Redesigning a minibinder against a Planctomycetia acylphosphatase

The starting design was a 94-residue minibinder that sat against a β-sheet of its target, an acylphosphatase from Planctomycetia. Nothing was measured in a lab: the structures were predicted, and each effect was judged by a computed score.

Target sequence: MNESHSPAGEPGSAAPLRRVRARFTGRVQGVGFRATVRALALQLGRISGWVRNDADGAVTMEAQGDNQRVSALLDAIRREMAGNIRSTVTSEAAPQHPESGFDIRY

Starting design: MTKEELKEEIIKQIAKLDPSLSEEEVKEILEKDGPNPFGDTLLHLIEMAEEQFYQNGEPGKPVQLELPIGDKLYIFIINDDLEILKVEVKDRNQ

Here is the predicted structure of the unmutated complex.
């Protein structure tokens, strides 16, 4: 609880980390999908994780940050890659400590 | 619920939510644009959801399945017994 000072306090510094695992299907490999995901994560900031191609043709991402940033990343991916994504499976994952950066995995 | 039963229920729910589409049209849309060398696209997606219950998901947390069709996004919240807990529909521009 970090609300003991400042009359217009900023409670967001204590916001819990959220981590999601998302798998995207469709025309998602060989189309710049992973690079787009990484660029969006870096542009939003304070998101760590990774994205990779899977052998079954899907793309898997794990992304970690506060709830607002993780939700915004998912929304941005849906918007930017709307013509490529046929479906998405998303679940909560356990946060990782420490983690920095957002990488493309091979 | 079995994976085939969940697949059939997802198709039925989308056709119910969009009366302009028959169940057969929903099935065709979900299978048409992405040949999957490993089988039926929707069944494969359900198998991916099952894997997420067992690997890195928190116990008892539901999995979200998102299916864009046209200008709509259909969202199914599914538990580890493959039961649909909730269905949501959004515009894809939101």

The binder's first strand paired with a target strand, its Gln64 and Glu66 making backbone hydrogen bonds to target Thr90 and Thr88. The binder's third helix lay across the sheet, with Leu45, Met48 and Gln52 gathered around target Val89. Salt bridges joined binder Glu51 to target Arg23 and binder Glu66 to target Arg78, while binder Pro68 rested against target Arg86. Each variant was made from the best design so far and compared with it.

The first variant was Q52Y/V63Q/Q64N. Binder Gln52 had hydrogen-bonded to target Ser91 and the backbone of target Arg21, Val63 had grazed the target strand, and Gln64 had lain against target Thr90. The variant was inferior by the score. It could not be placed reliably on the target, so there were no new contacts to show which replacement was responsible.

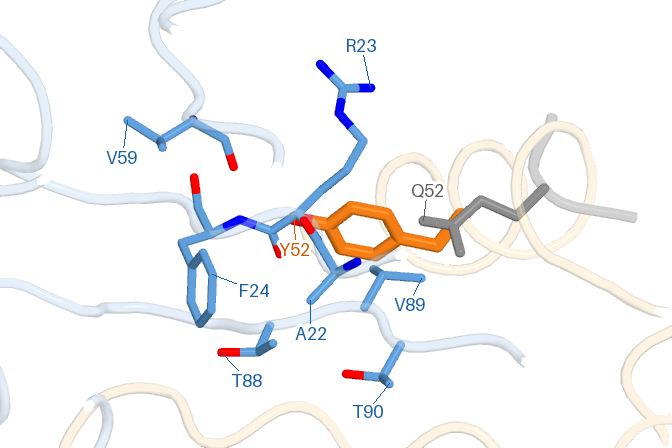
Q52Y is laid onto the earlier pose near target Arg23 and Val89, with the old side chain gray, the new one orange and target residues blue. Throughout, dashed lines are the polar contacts of just the one model drawn; the discussion ignores those that don't recur across predictions.

E66K/L67Y/R92A reversed the charge facing target Arg78, enlarged a leucine that brushed target Ser87, and removed an arginine bonded to the backbone of target Ala82. This was expected to be a much weaker binder. No dependable binding position emerged. Repulsion between the new lysine and target Arg78 was one possibility, but the three replacements could not be separated.

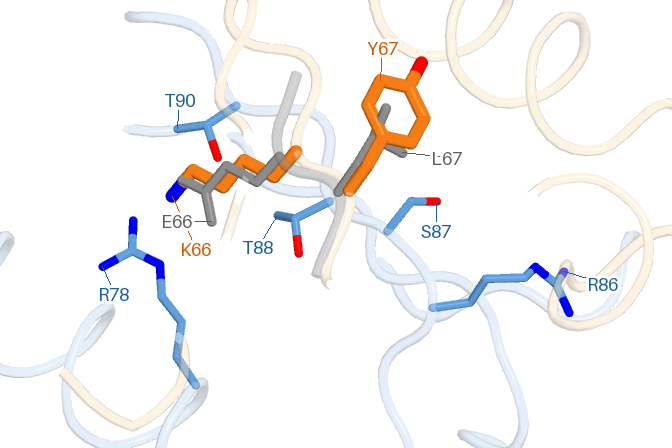
E66K and L67Y are laid onto the earlier pose beside target Arg78, Ser87 and Thr88.

H44Q/E66Q put glutamine in place of both the histidine bonded to target Asp56 and the glutamate paired with target Arg78. By the score it was far inferior, and its placement was uncertain. Glutamine can form hydrogen bonds but has neither a ring nor a charge, so it may have loosened either attachment.

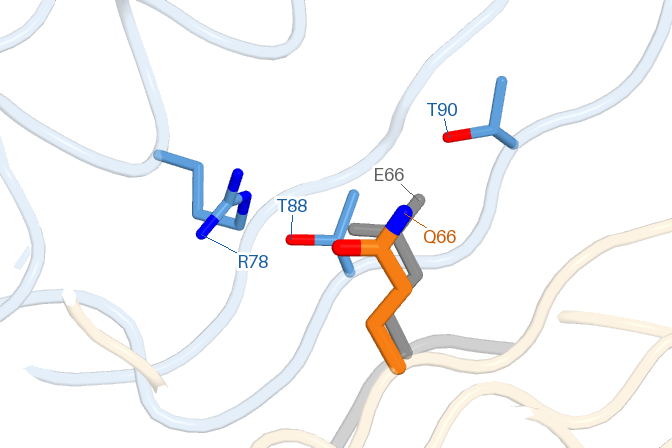
E66Q is shown with target Arg78, Thr88 and Thr90.

Q52S/E66R/R92A changed the binder residues that had reached target Ser91, Arg78 and Ala82, respectively. A much weaker binder was expected, again with no trustworthy arrangement of the complex. Serine may have been too short to cover the sheet, or the new arginine may have been unwelcome beside target Arg78.

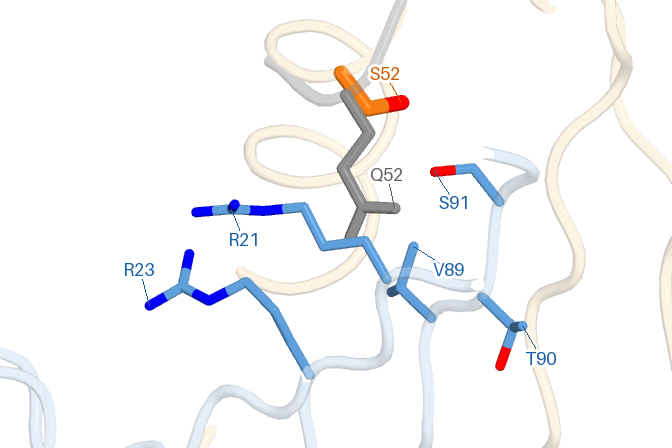
Q52S is laid onto the earlier pose near target Arg21, Val89 and Ser91.

In G34A/T41G/H44L, the old glycine and threonine had both contacted target Arg86, and the histidine had bonded to target Asp56. The score was about the same. Those contacts faded or disappeared, while binder Leu65 settled against target Val89. Either the lost contacts mattered little, or gains and losses cancelled.

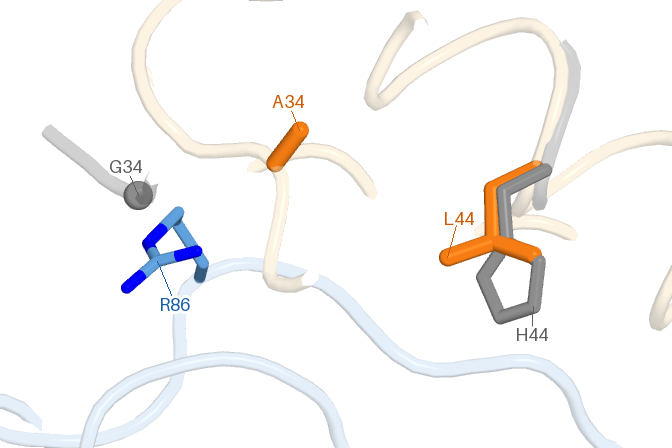
G34A and H44L are shown with target Arg86, the old binder laid onto the new pose.

T41Y/N56W placed aromatic rings where threonine had leaned on target Arg86 and asparagine had skimmed target Arg21 and its surroundings. Predicted binding was essentially unchanged. Binder Tyr41 gained hydrogen bonds to target Thr25 and Ser87, and Trp56 lay against target Arg21 and Glu62. Additional contacts were evidently not enough to improve the design.

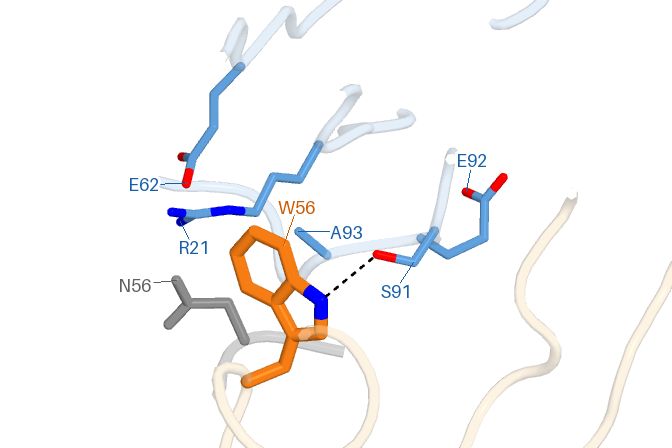
N56W is shown with target Arg21, Glu62 and Glu92.

Q52Y was then made alone, replacing the glutamine that touched target Arg21, Val89 and Ser91. It was far inferior by the score, with no reliable docking position. Here the loss belonged to a single replacement, and a plausible reason is that a large, rigid ring did not fit between helix and sheet.

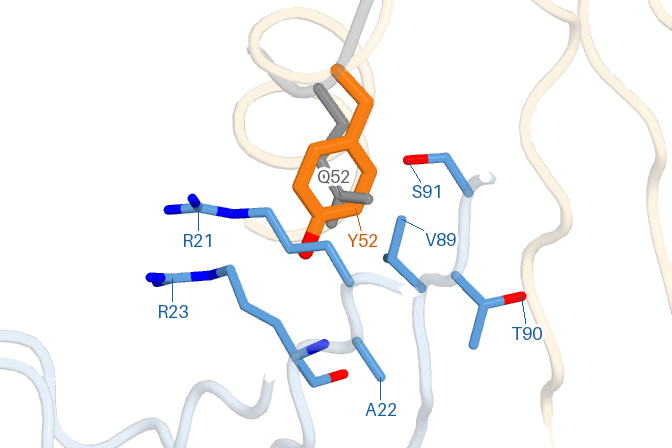
Q52Y is shown among target Arg21, Arg23, Val89 and Ser91.

T41G, also made alone, removed the side chain resting on target Arg86. The result was expected to be a stronger binder and became the best design so far. Binder Gly41 made no lasting target contact, but Leu65 again met target Val89, suggesting that the freed space let the binder settle differently. In the earlier combination, G34A or H44L had probably offset this benefit.

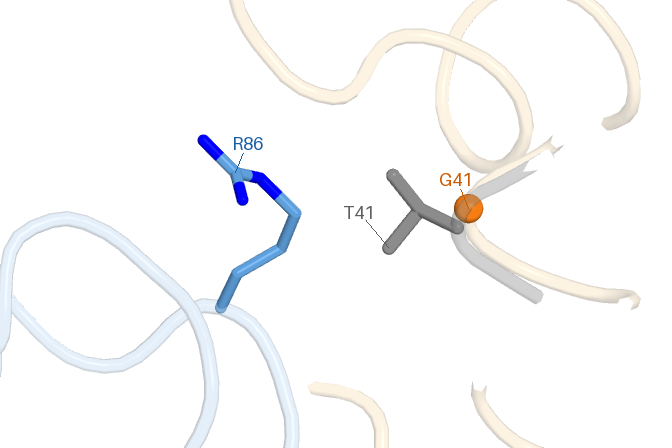
T41G is shown beside target Arg86.

Q52M/Q55E/R92I replaced the glutamine bonded to target Arg21 and Ser91, a second glutamine just reaching Arg21, and the arginine bonded to target Ala82. The variant was superior by the score, and all three replacements were carried forward. Binder Met52 lay across target Arg21, Arg23, Val89 and Thr90, while Glu55 still only grazed Arg21 and Ile92 had no steady partner. Elsewhere, the backbone of binder Leu30 bonded to target Arg86, and binder Leu73 met target Arg78. Flexible, nonpolar methionine may suit a surface formed by valine and the hydrocarbon stems of arginines, though its contribution was not isolated.

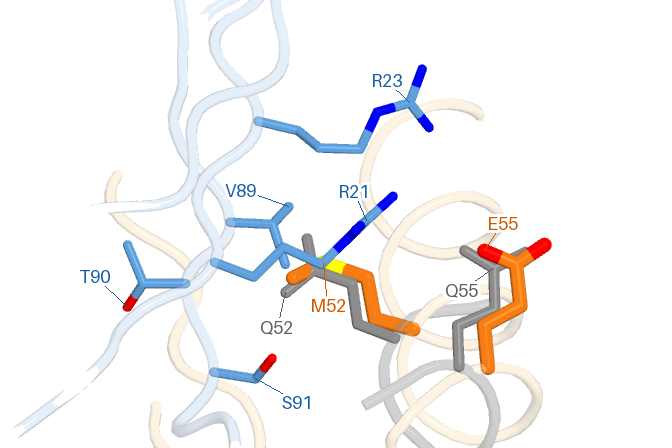
Q52M and Q55E are shown with target Arg21, Arg23, Val89 and Thr90.

E47D/Y54K altered two residues of the third helix that had no consistent contact with the target. A stronger binder was expected, and both replacements were kept. Neither new residue engaged the target, although binder Met52 now also touched target Ala22 and binder Leu30 lost its hydrogen bond. The contacts did not explain the gain.

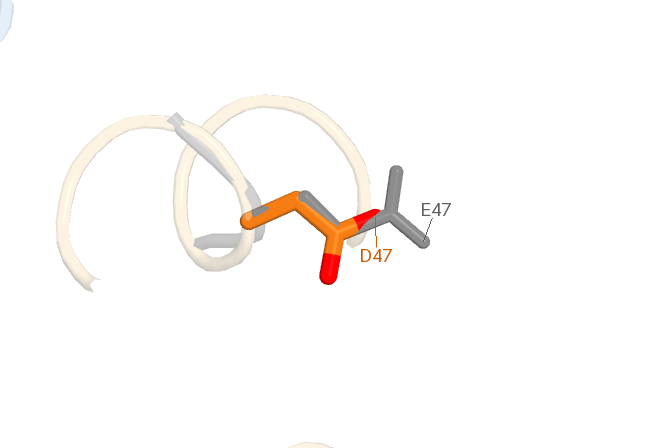
E47D is shown with no target residue near enough to draw.

L45A/M48I changed a leucine lying on target Ser87 and Val89 and a methionine spanning target Arg23, Thr25 and Val89. This pair proved superior by the score and joined the best design so far. Binder Ala45 made only slight contact, and Ile48 still covered target Arg23 and Val89. On the binder's strand, Leu67 came against target Ser87 as Leu65 left target Val89. Shorter side chains may have let the helix and strand seat better together.

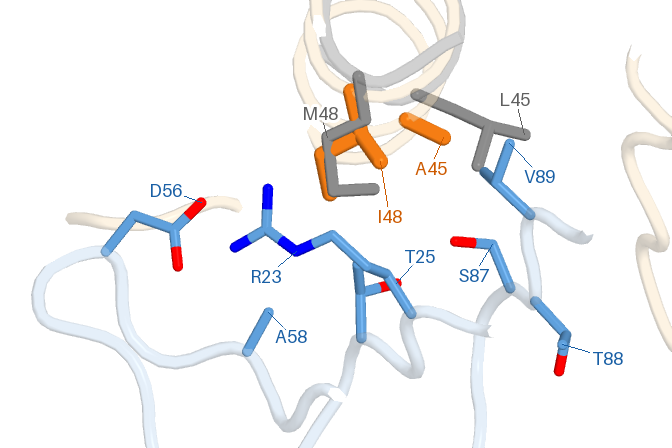
L45A and M48I are shown with target Arg23, Thr25, Ser87 and Val89.

H44Y exchanged the ring that now rested on target Thr25 and bonded to target Asp56. The score hardly moved, and histidine stayed. Tyrosine kept both partners and added a hydrogen bond to the Asp56 backbone, so the two polar rings seemed to do much the same job.

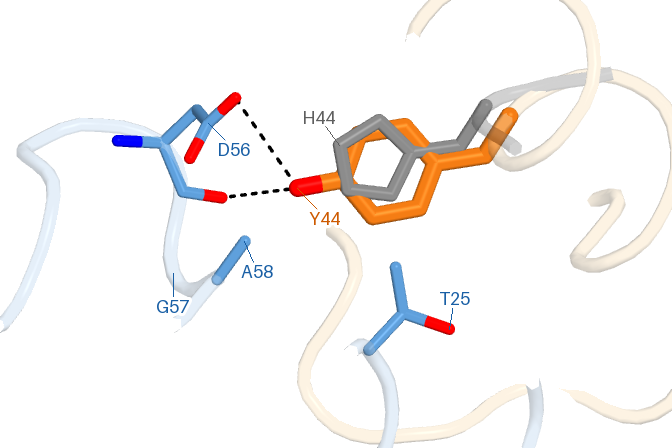
H44Y is shown with target Thr25 and Asp56.

E55G/E66K removed two binder glutamates, the first by now salt-bridged to target Arg21 and the second to target Arg78. Binding was expected to be about the same, and the variant was not kept. Both bridges vanished, but Lys66 preserved the backbone pairing with target Thr88. Binder Leu73 and Ile92 picked up contacts with target Arg78, binder Glu58 met target Ala94, and binder Lys90 no longer sat close to the like charge of Arg78. These shifts may have compensated, and the result cautioned against blaming the earlier losses on position 66 alone.

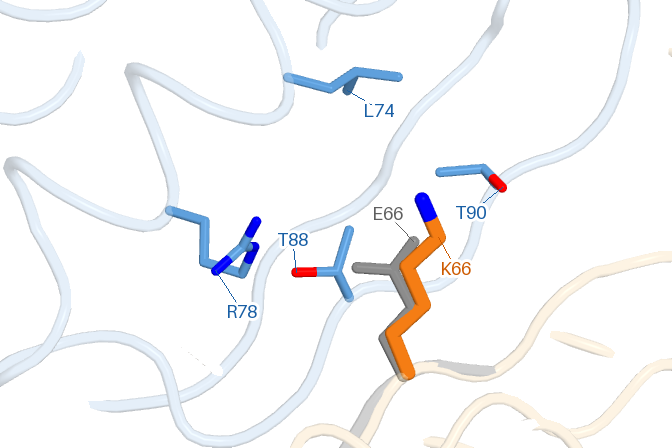
E66K is shown with target Arg78, Thr88 and Thr90.

L30A/A45I/L65F changed three residues in light contact with the target: Leu30 near its Arg86, and Ala45 and Leu65 near its Ser87 and Val89. The variant came out far inferior by the score. Binder Ile45 pressed on target Ser87 and Phe65 on target Val89, but binder Glu66 and Leu67 lost their packing against target Thr88 and Ser87. The added bulk may have disturbed the seating of the strand, although L30A could also have contributed.

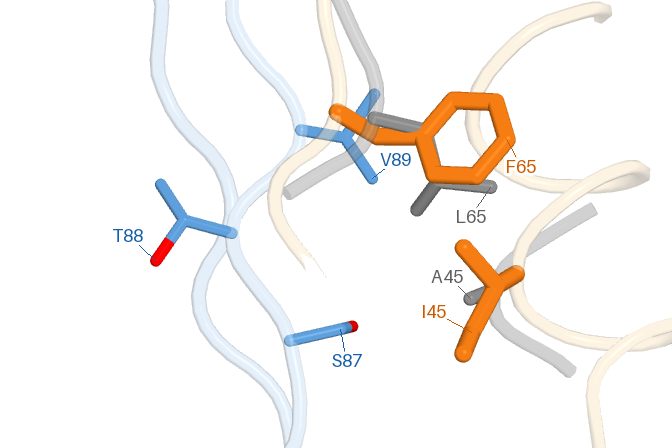
A45I and L65F are shown with target Ser87, Thr88 and Val89.

H44Q/A45L replaced the histidine on target Thr25 and Asp56 and restored leucine where alanine had skimmed target Ser87 and Val89. It was expected to be a much weaker binder. Gln44 scarcely reached target Asp56, and Leu45 regained its former contacts. Binder Pro35 and Leu65 met target Thr25 and Val89, while binder Leu67 again lost target Ser87. Crowding at position 45 and the missing hydrogen bond at 44 were both plausible causes.

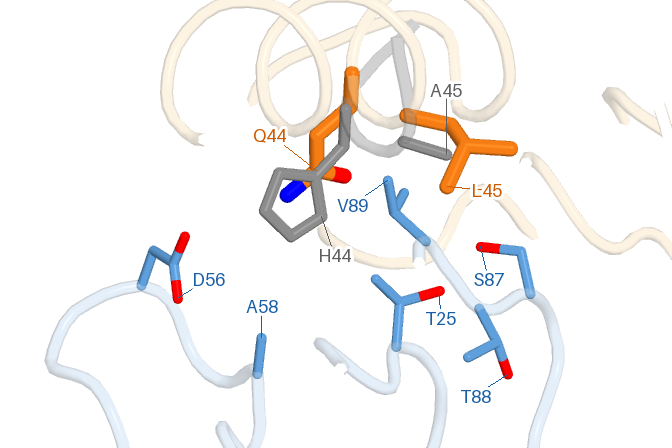
H44Q and A45L are shown with target Thr25, Asp56, Ser87 and Val89.

K61Y/L67M changed a loop lysine with no regular target partner and the leucine on target Ser87. The score stayed roughly level, so neither replacement was adopted. Binder Tyr61 reached target Glu92, Met67 kept the Ser87 contact and Asn56 bonded to target Ser91, but Pro68 came away from target Arg86. This looked like an even trade.

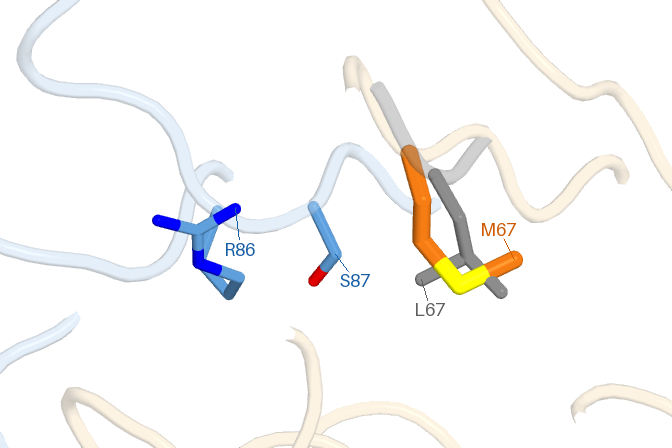
L67M is shown with target Arg86 and Ser87.

The best design overall carried T41G/L45A/E47D/M48I/Q52M/Y54K/Q55E/R92I. It was far superior to the starting design by the score, and its interface was predicted with confidence.

Final design: MTKEELKEEIIKQIAKLDPSLSEEEVKEILEKDGPNPFGDGLLHAIDIAEEMFKENGEPGKPVQLELPIGDKLYIFIINDDLEILKVEVKDINQ

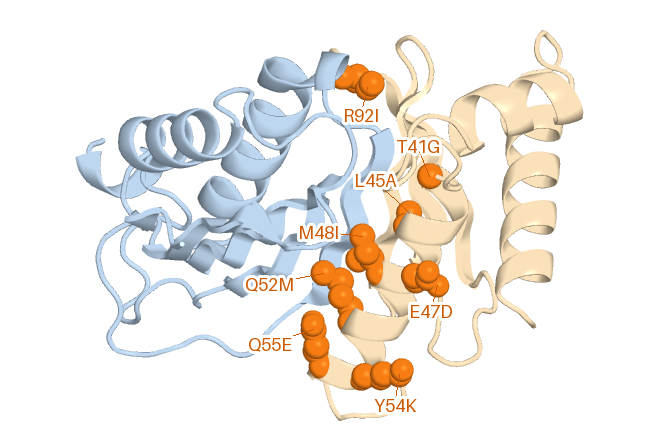
The whole final complex is shown with the target pale blue, the binder pale orange and side chains that differ from the start as orange spheres.

For this target, the predictions favored a binder that paired a strand with the sheet and laid a compact helix surface beside it. Binder positions 64 and 66 supplied backbone bonds to target Thr90 and Thr88, with leucine or methionine at 67 against target Ser87. On the helix, the preferred combination was glycine at 41, alanine at 45, and nonpolar Ile48 and Met52 over target Arg23 and Val89, although only the glycine's benefit was shown alone. A polar ring at 44, histidine or tyrosine, suited target Thr25 and Asp56.

Around this core, binder Asp33, Glu51, Glu55 and Glu66 met target Arg27, Arg23, Arg21 and Arg78, respectively, though the last two bridges appeared dispensable in the improved design. The predictions argued most directly against tyrosine at 52 and, from combined replacements only, against glutamine at 44 and added bulk at 45 and 65. Overall, they seemed to reward a good fit against the sheet more than extra contacts at its edges.